Nanobody mutations at the interface with toxin YoeB

The target is toxin YoeB from Streptomyces coelicolor.

Target sequence: MRITFTSHGWEDYVHWAESDRKVTKRINRLIADIARDPFKGVGKPEPLKGDLSGYWSRRIDDTHRLVYKPTDDQLVIVQARYHY

Starting nanobody, numbered sequentially along its chain: EVQLLESGGGEVQPGGSLRLSCAASGFTFSKSMMSWYRQAPGKQREWVSTIRSSGKTYYAESVKGRFTISRDNAKNTLYLQMSSLRAEDTAVYYCAKYPPSPGSDDPLDGANLYWGQGTLVTVKP

All structures and effects on binding described here are computed, not measured in experiments.

Does the binder mutation N112->D sacrifice binding strength? Probably yes, by prediction, so the starting design remains the current lead. In CDR3, asparagine and aspartate alike only graze the target's K69, and the added negative charge yields no salt bridge. Other parts of the loop gain contacts, so the likely loss has no clear structural explanation.

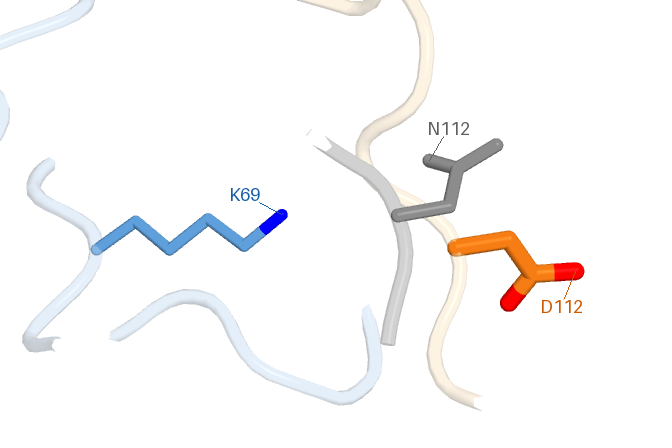
N112->D is shown near target K69, with the old side chain gray, the new one orange and the target blue. Each close-up shows one of several predicted models, with close polar atoms joined by dashes; the text follows the consensus of the predictions, so the two can differ.

If the current lead acquires K97->Y, P99->T and D105->N, which way does binding move? Probably downward, in the model. Within CDR3, K97 loses its salt bridge to target D72, and position 99 loses its backbone hydrogen bond to the same residue. N105 gains hydrogen bonds to target S7, which seem not to compensate, though the three effects cannot be separated.

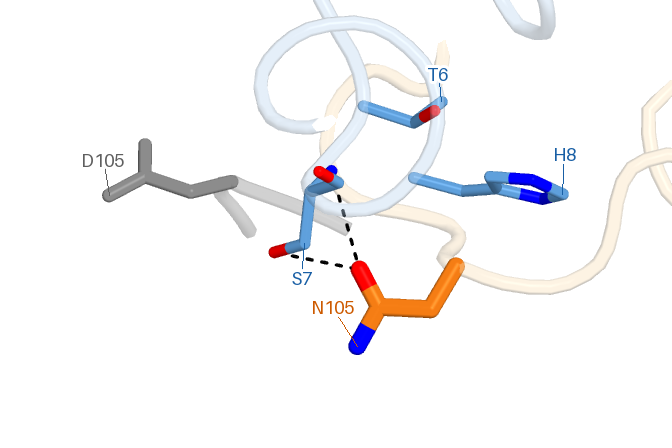
D105->N is shown with target T6, S7 and H8, the old binder overlaid on the new pose.

Would a P102->S variant lose grip on the target? No, its predicted grip stays about the same, and the current lead is kept. The CDR3 proline rests against target Q74, whereas serine only brushes target K69. New contacts from binder D105 and P107 to target T6, S7 and V78 may offset that loss.

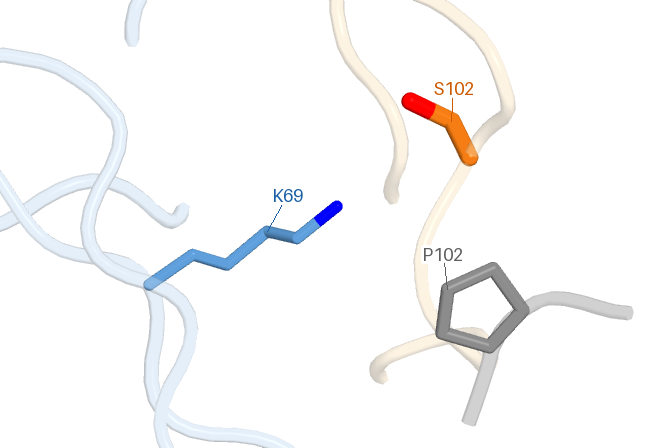
P102->S is shown near target K69, the old binder overlaid on the new pose.

Does P100->S damage binding to the target? It doesn't; predicted binding improves, and this variant becomes the current lead. Proline at this CDR3 position hardly reaches target D72. Serine hydrogen-bonds to D72 and pairs its backbone with that of target D73. Unlike proline, it offers both a hydroxyl and a backbone NH, donors that plausibly suit this acidic loop.

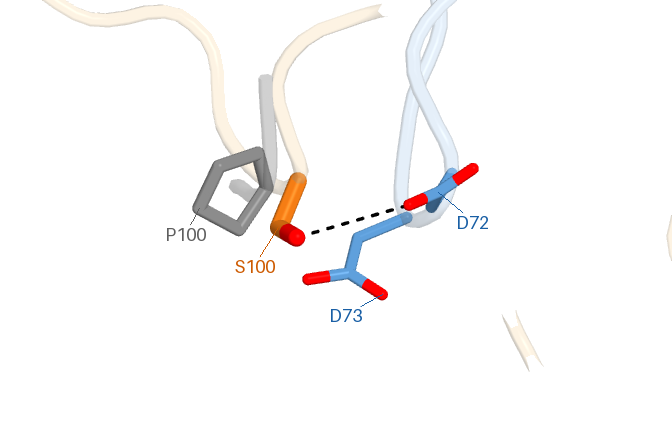
P100->S is shown with target D72 and D73.

Is binding strength sacrificed by D105->T? No, computed strength is preserved, and the current lead stands. The CDR3 aspartate skims target T6 and S7, while threonine, with its methyl group, settles against T6. A backbone hydrogen bond to target K69 passes from binder A111 to S104, which looks like an even exchange.

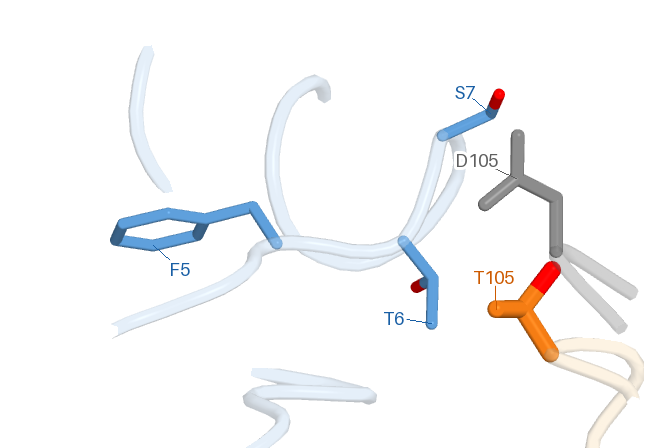
D105->T is shown with target F5, T6 and S7.

Suppose the current lead takes on Y58->M, Y98->T and S101->N: where does binding go? Downward, according to the prediction. In CDR2, M58 still meets target F39 and K40 but lacks the tyrosine's hydrogen bond to D37. In CDR3, T98 touches target K69, giving up contact with G54 and P70 and a hydrogen bond to W56. N101 adds a backbone bond to target K69. Losing the tyrosines' rings and hydroxyls is a plausible cause, but this round isolates neither.

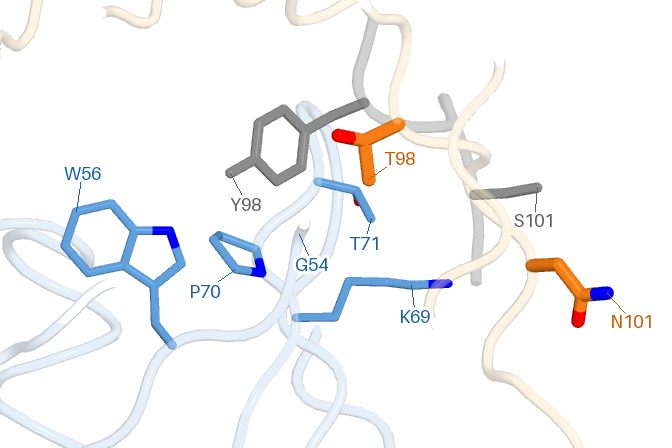
Y98->T and S101->N are shown with target G54, W56, K69, P70 and T71.

If a variant with Y98->E, P99->R and L113->Y were made, would it lose grip? Yes, its grip is expected to loosen. E98 abandons the tyrosine's contacts and, although it hydrogen-bonds to the backbone of target D72, brings a like charge close to that aspartate. R99 trades a backbone bond with D72 for one with target K69, and Y113 hydrogen-bonds to the backbone of target G54. Binder Y58 also lets go of target D37, so repulsion is only one possible contributor.

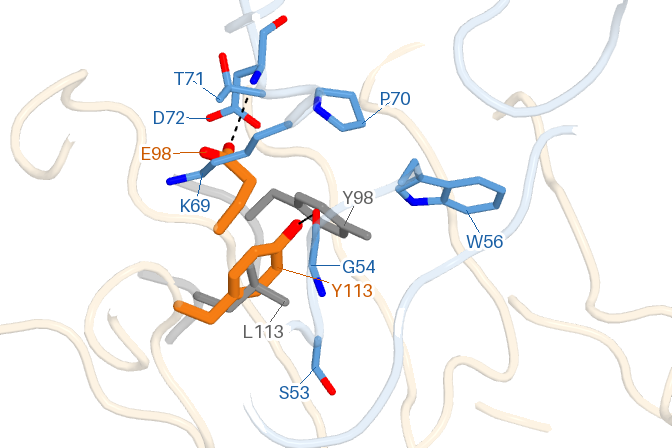
Y98->E and L113->Y are shown with target S53, G54, W56 and K69 through D72.

Does L108->F cost any binding strength? No, modelled strength holds about level, and the mutation is not adopted in this round. The CDR3 leucine has no lasting contact with the target, and the larger phenylalanine only grazes target H8. Gains and losses elsewhere may cancel: binder P107 reaches target V78, for instance, while binder S100 loses its hydrogen bond to target D72.

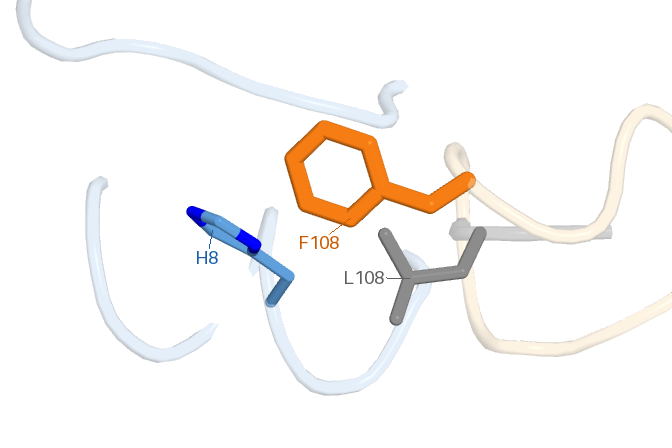
L108->F is shown near target H8.

With Y98->E, P99->I and A111->F added to the current lead, which direction would binding move? Probably nowhere; the prediction stays flat and the current lead is unchanged. E98 again sits near the like charge of target D72, I99 bonds through its backbone to target K69 instead of D72, and F111 loses alanine's contacts with target G54, Y55 and K69. The binder shifts its pose, however, and new hydrogen bonds from its S32 and R45 may make up the difference.

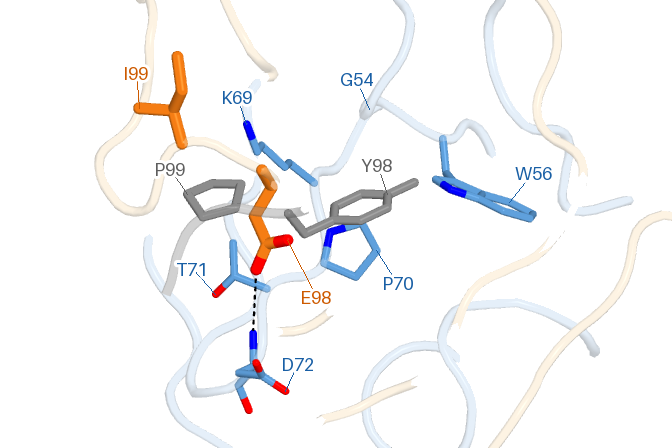
Y98->E and P99->I are shown with target G54, W56 and K69 through D72.

Would D105->N loosen the binder's grip? No, the computed grip is about the same, and the current lead keeps its aspartate. Both side chains make only glancing contact around target T6, which suggests that charge matters little here. Binder E46 loses its salt bridge to target K49 without evident cost.

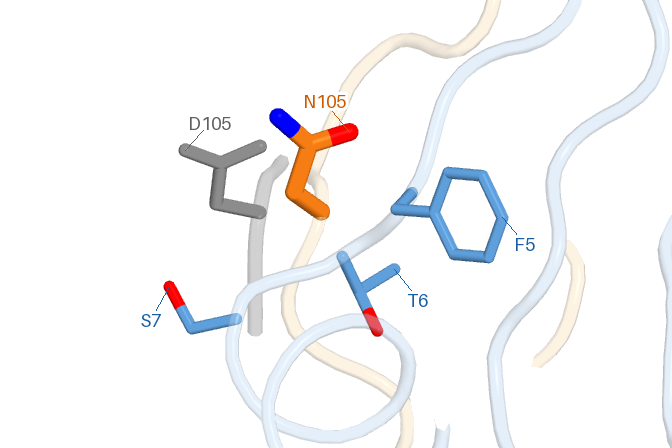
D105->N is shown with target F5, T6 and S7.

Taken together, do M33->I, P102->S and L108->F damage binding? They don't; predicted binding improves, and all three enter the current lead. In CDR1, I33 keeps methionine's contact with target F39 and its backbone bond to D72, but not the contacts with P70 and T71. S102 gives up most of proline's hold on target K69, Q74 and V76. F108 now nestles against target L52, Y55, V67 and V78, a hydrophobic patch well suited to an aromatic ring.

That patch is a tempting explanation, yet L108->F alone neither settles there nor helps. P102->S alone is neutral in the starting design, and M33->I is not tested alone, so the credit belongs to the combination.

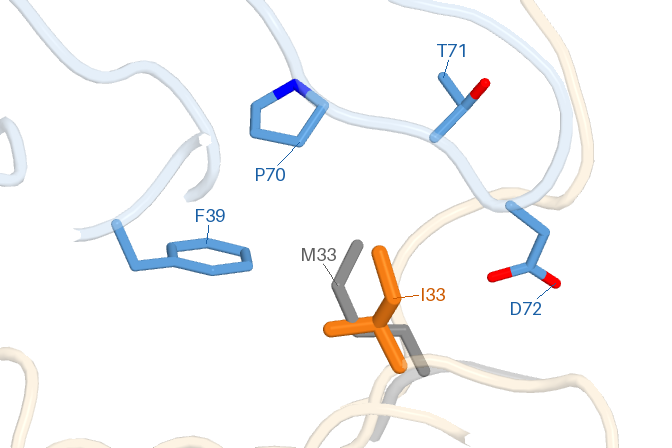
M33->I is shown with target F39, P70, T71 and D72.

Does R52->P sacrifice binding strength? No, predicted strength improves, and the proline is carried forward. This CDR2 position loses a salt bridge to target D37 but stays against F39, while binder I33 gains contact with target P70 and T71. An exposed salt bridge is often worth little, and the compact, rigid proline may let the neighboring CDR1 sit closer.

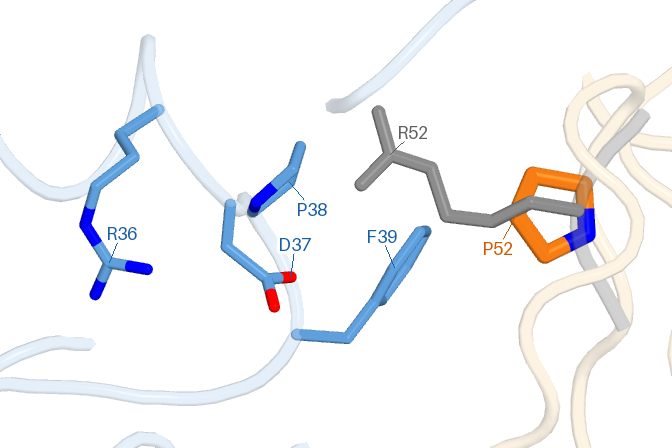
R52->P is shown with target R36, D37, P38 and F39.

If the current lead acquires S102->Y, where does binding head? Probably nowhere; it stays flat in the model, and serine is retained. Serine skims target T71, Q74 and V76, whereas tyrosine lies against T6 and V76. Binder P107 meanwhile leaves target H8 and bonds to Y55, so the larger ring may simply redistribute the loop's contacts.

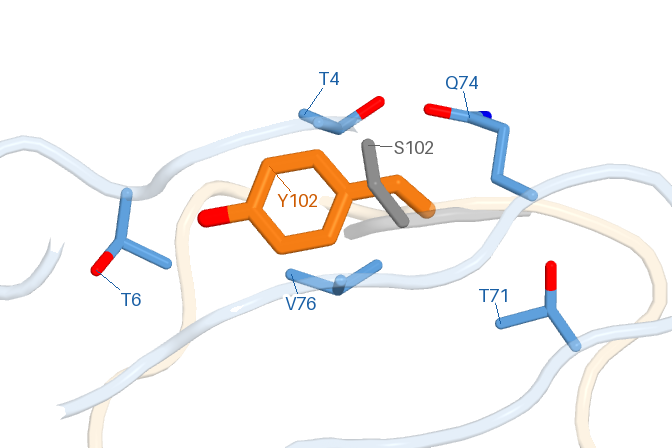
S102->Y is shown with target T4, T6, T71, Q74 and V76.

Would an S100->Y variant lose grip on the target? Yes, its predicted grip loosens. Tyrosine leans on target D72 but lacks serine's backbone pairing with D73. Although binder S101 picks up hydrogen bonds nearby, I33 parts from target P70 and F108 from target L52. The bulky ring seems to disturb a fit that a small residue allows.

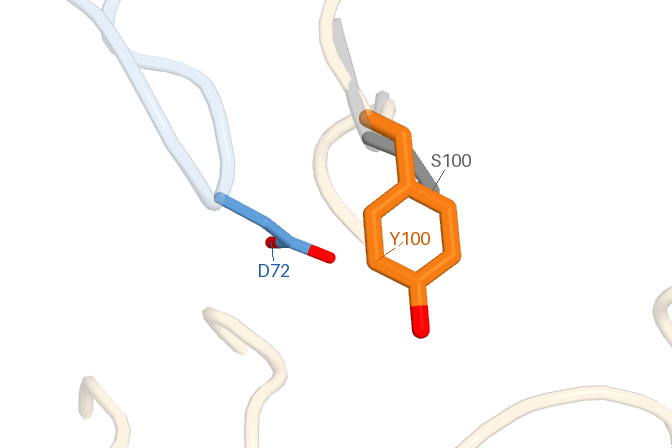
S100->Y is shown with target D72.

Is binding damaged by I33->L? It is; computed binding suffers. Leucine preserves the contacts with target F39 and P70 and the backbone bond to D72, but misses T71, and binder Y58 loses touch with target K40. Since the two side chains are hydrophobic isomers, shape is the likely difference, with isoleucine's branch nearer the backbone fitting better here.

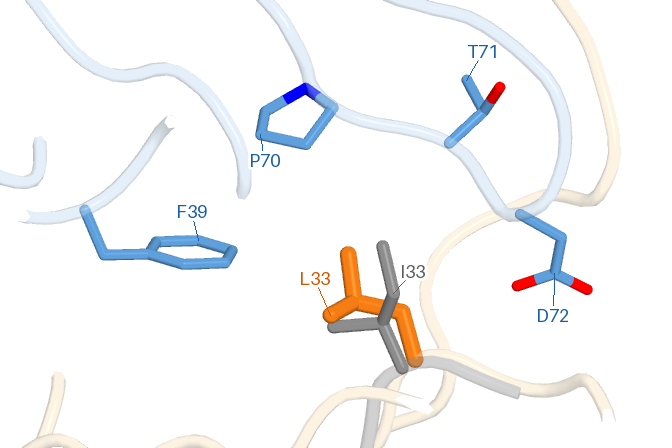
I33->L is shown with target F39, P70, T71 and D72.

Does Y98->R give up binding strength? Yes, and the predicted loss is large. Tyrosine lies against target G54 and P70 and hydrogen-bonds to W56. With arginine, the binder cannot be placed reliably on the target, so no new contacts can be described. A flexible, charged chain is presumably a poor substitute for the ring.

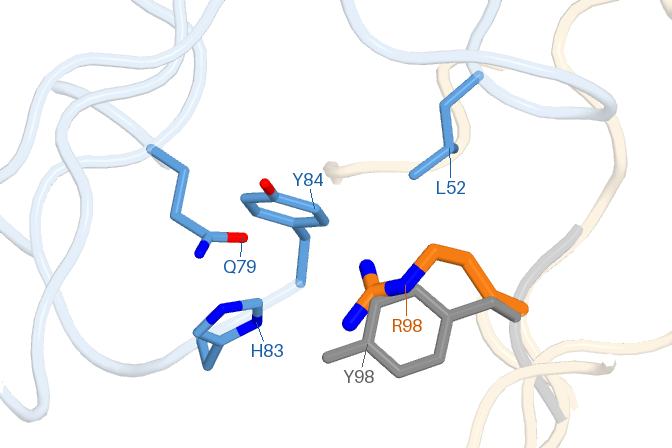
Y98->R is shown with target L52, Q79, H83 and Y84, the old binder overlaid on the new pose.

Suppose S102->D enters the current lead: which way does binding move? Most likely neither way, by prediction, so serine stays. Aspartate replaces serine's faint contacts with a salt bridge to target K69. Meanwhile binder S100 swaps its bond to target D73 for bonds to T71 and D72, and binder I33 leaves target P70. These shifts, or the cost of stripping water from the charges, may cancel the bridge's benefit.

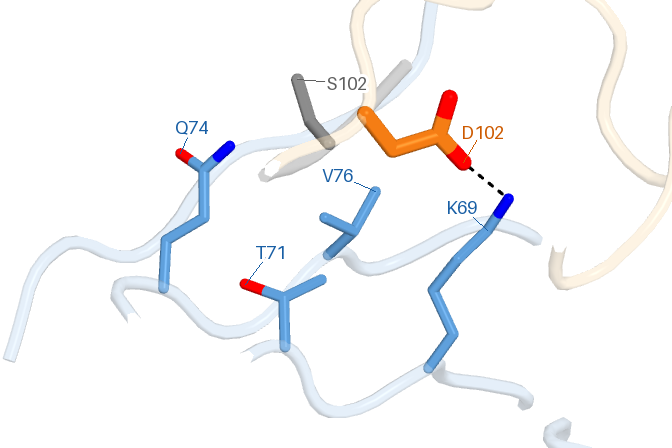
S102->D is shown with target K69, T71, Q74 and V76.

If the Y98->P variant were made, would it lose grip? Probably yes, in the model, and it is set aside. Proline touches target T71 but replaces none of tyrosine's contacts with G54, W56 and P70. Binder F108 also slips from target L52 and V67, suggesting that the change spreads along CDR3.

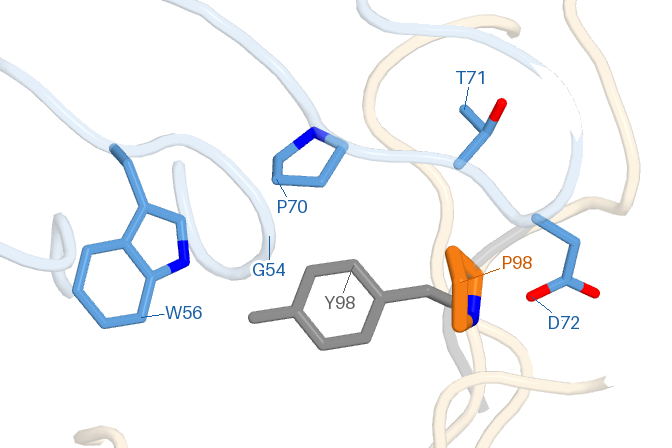
Y98->P is shown with target G54, W56, P70, T71 and D72.

The best design overall carries M33->I, R52->P, P100->S, P102->S and L108->F. It is predicted to bind far better than the starting nanobody, and its interface is modelled with confidence.

Final sequence: EVQLLESGGGEVQPGGSLRLSCAASGFTFSKSIMSWYRQAPGKQREWVSTIPSSGKTYYAESVKGRFTISRDNAKNTLYLQMSSLRAEDTAVYYCAKYPSSSGSDDPFDGANLYWGQGTLVTVKP

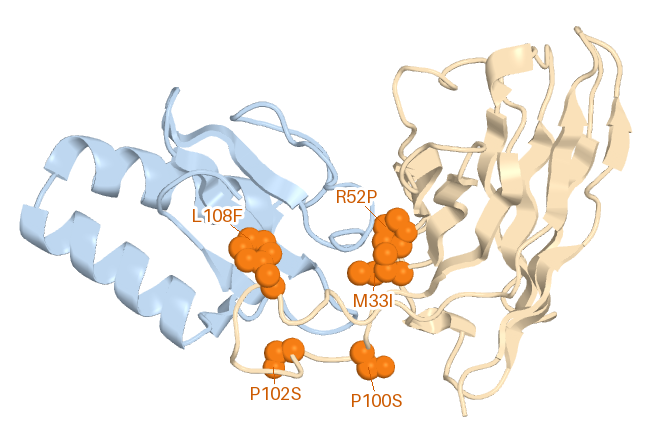
The whole final complex is shown with the target pale blue, the binder pale orange and the side chains that differ from the start as orange spheres.

The predictions favor a binder with tyrosine at 98, spanning target G54, W56 and P70, and isoleucine rather than leucine at 33, against target F39, P70 and T71. Binder P52 and Y58 also meet target F39, with the tyrosine hydrogen-bonding to D37. In the company of I33 and S102, phenylalanine at 108 covers the hydrophobic patch around target L52, Y55, V67 and V78. At the acidic target loop of D72 and D73, the favored arrangement is a salt bridge from binder K97, a backbone bond from P99 and a small polar serine at 100. Framework residues Y37, Q44, R45, W47 and W115 line the target's stretch from P47 to W56, though no mutation tests them.

The predictions argue against bulk at binder position 100 and against replacing Y98, whose loss is tolerated only in one combination with a shifted pose. Single substitutions at binder positions 102 and 105 change little, even when they add a contact or a salt bridge. On this target, close fit of hydrophobic side chains and loop backbones appears to count for more than added charge.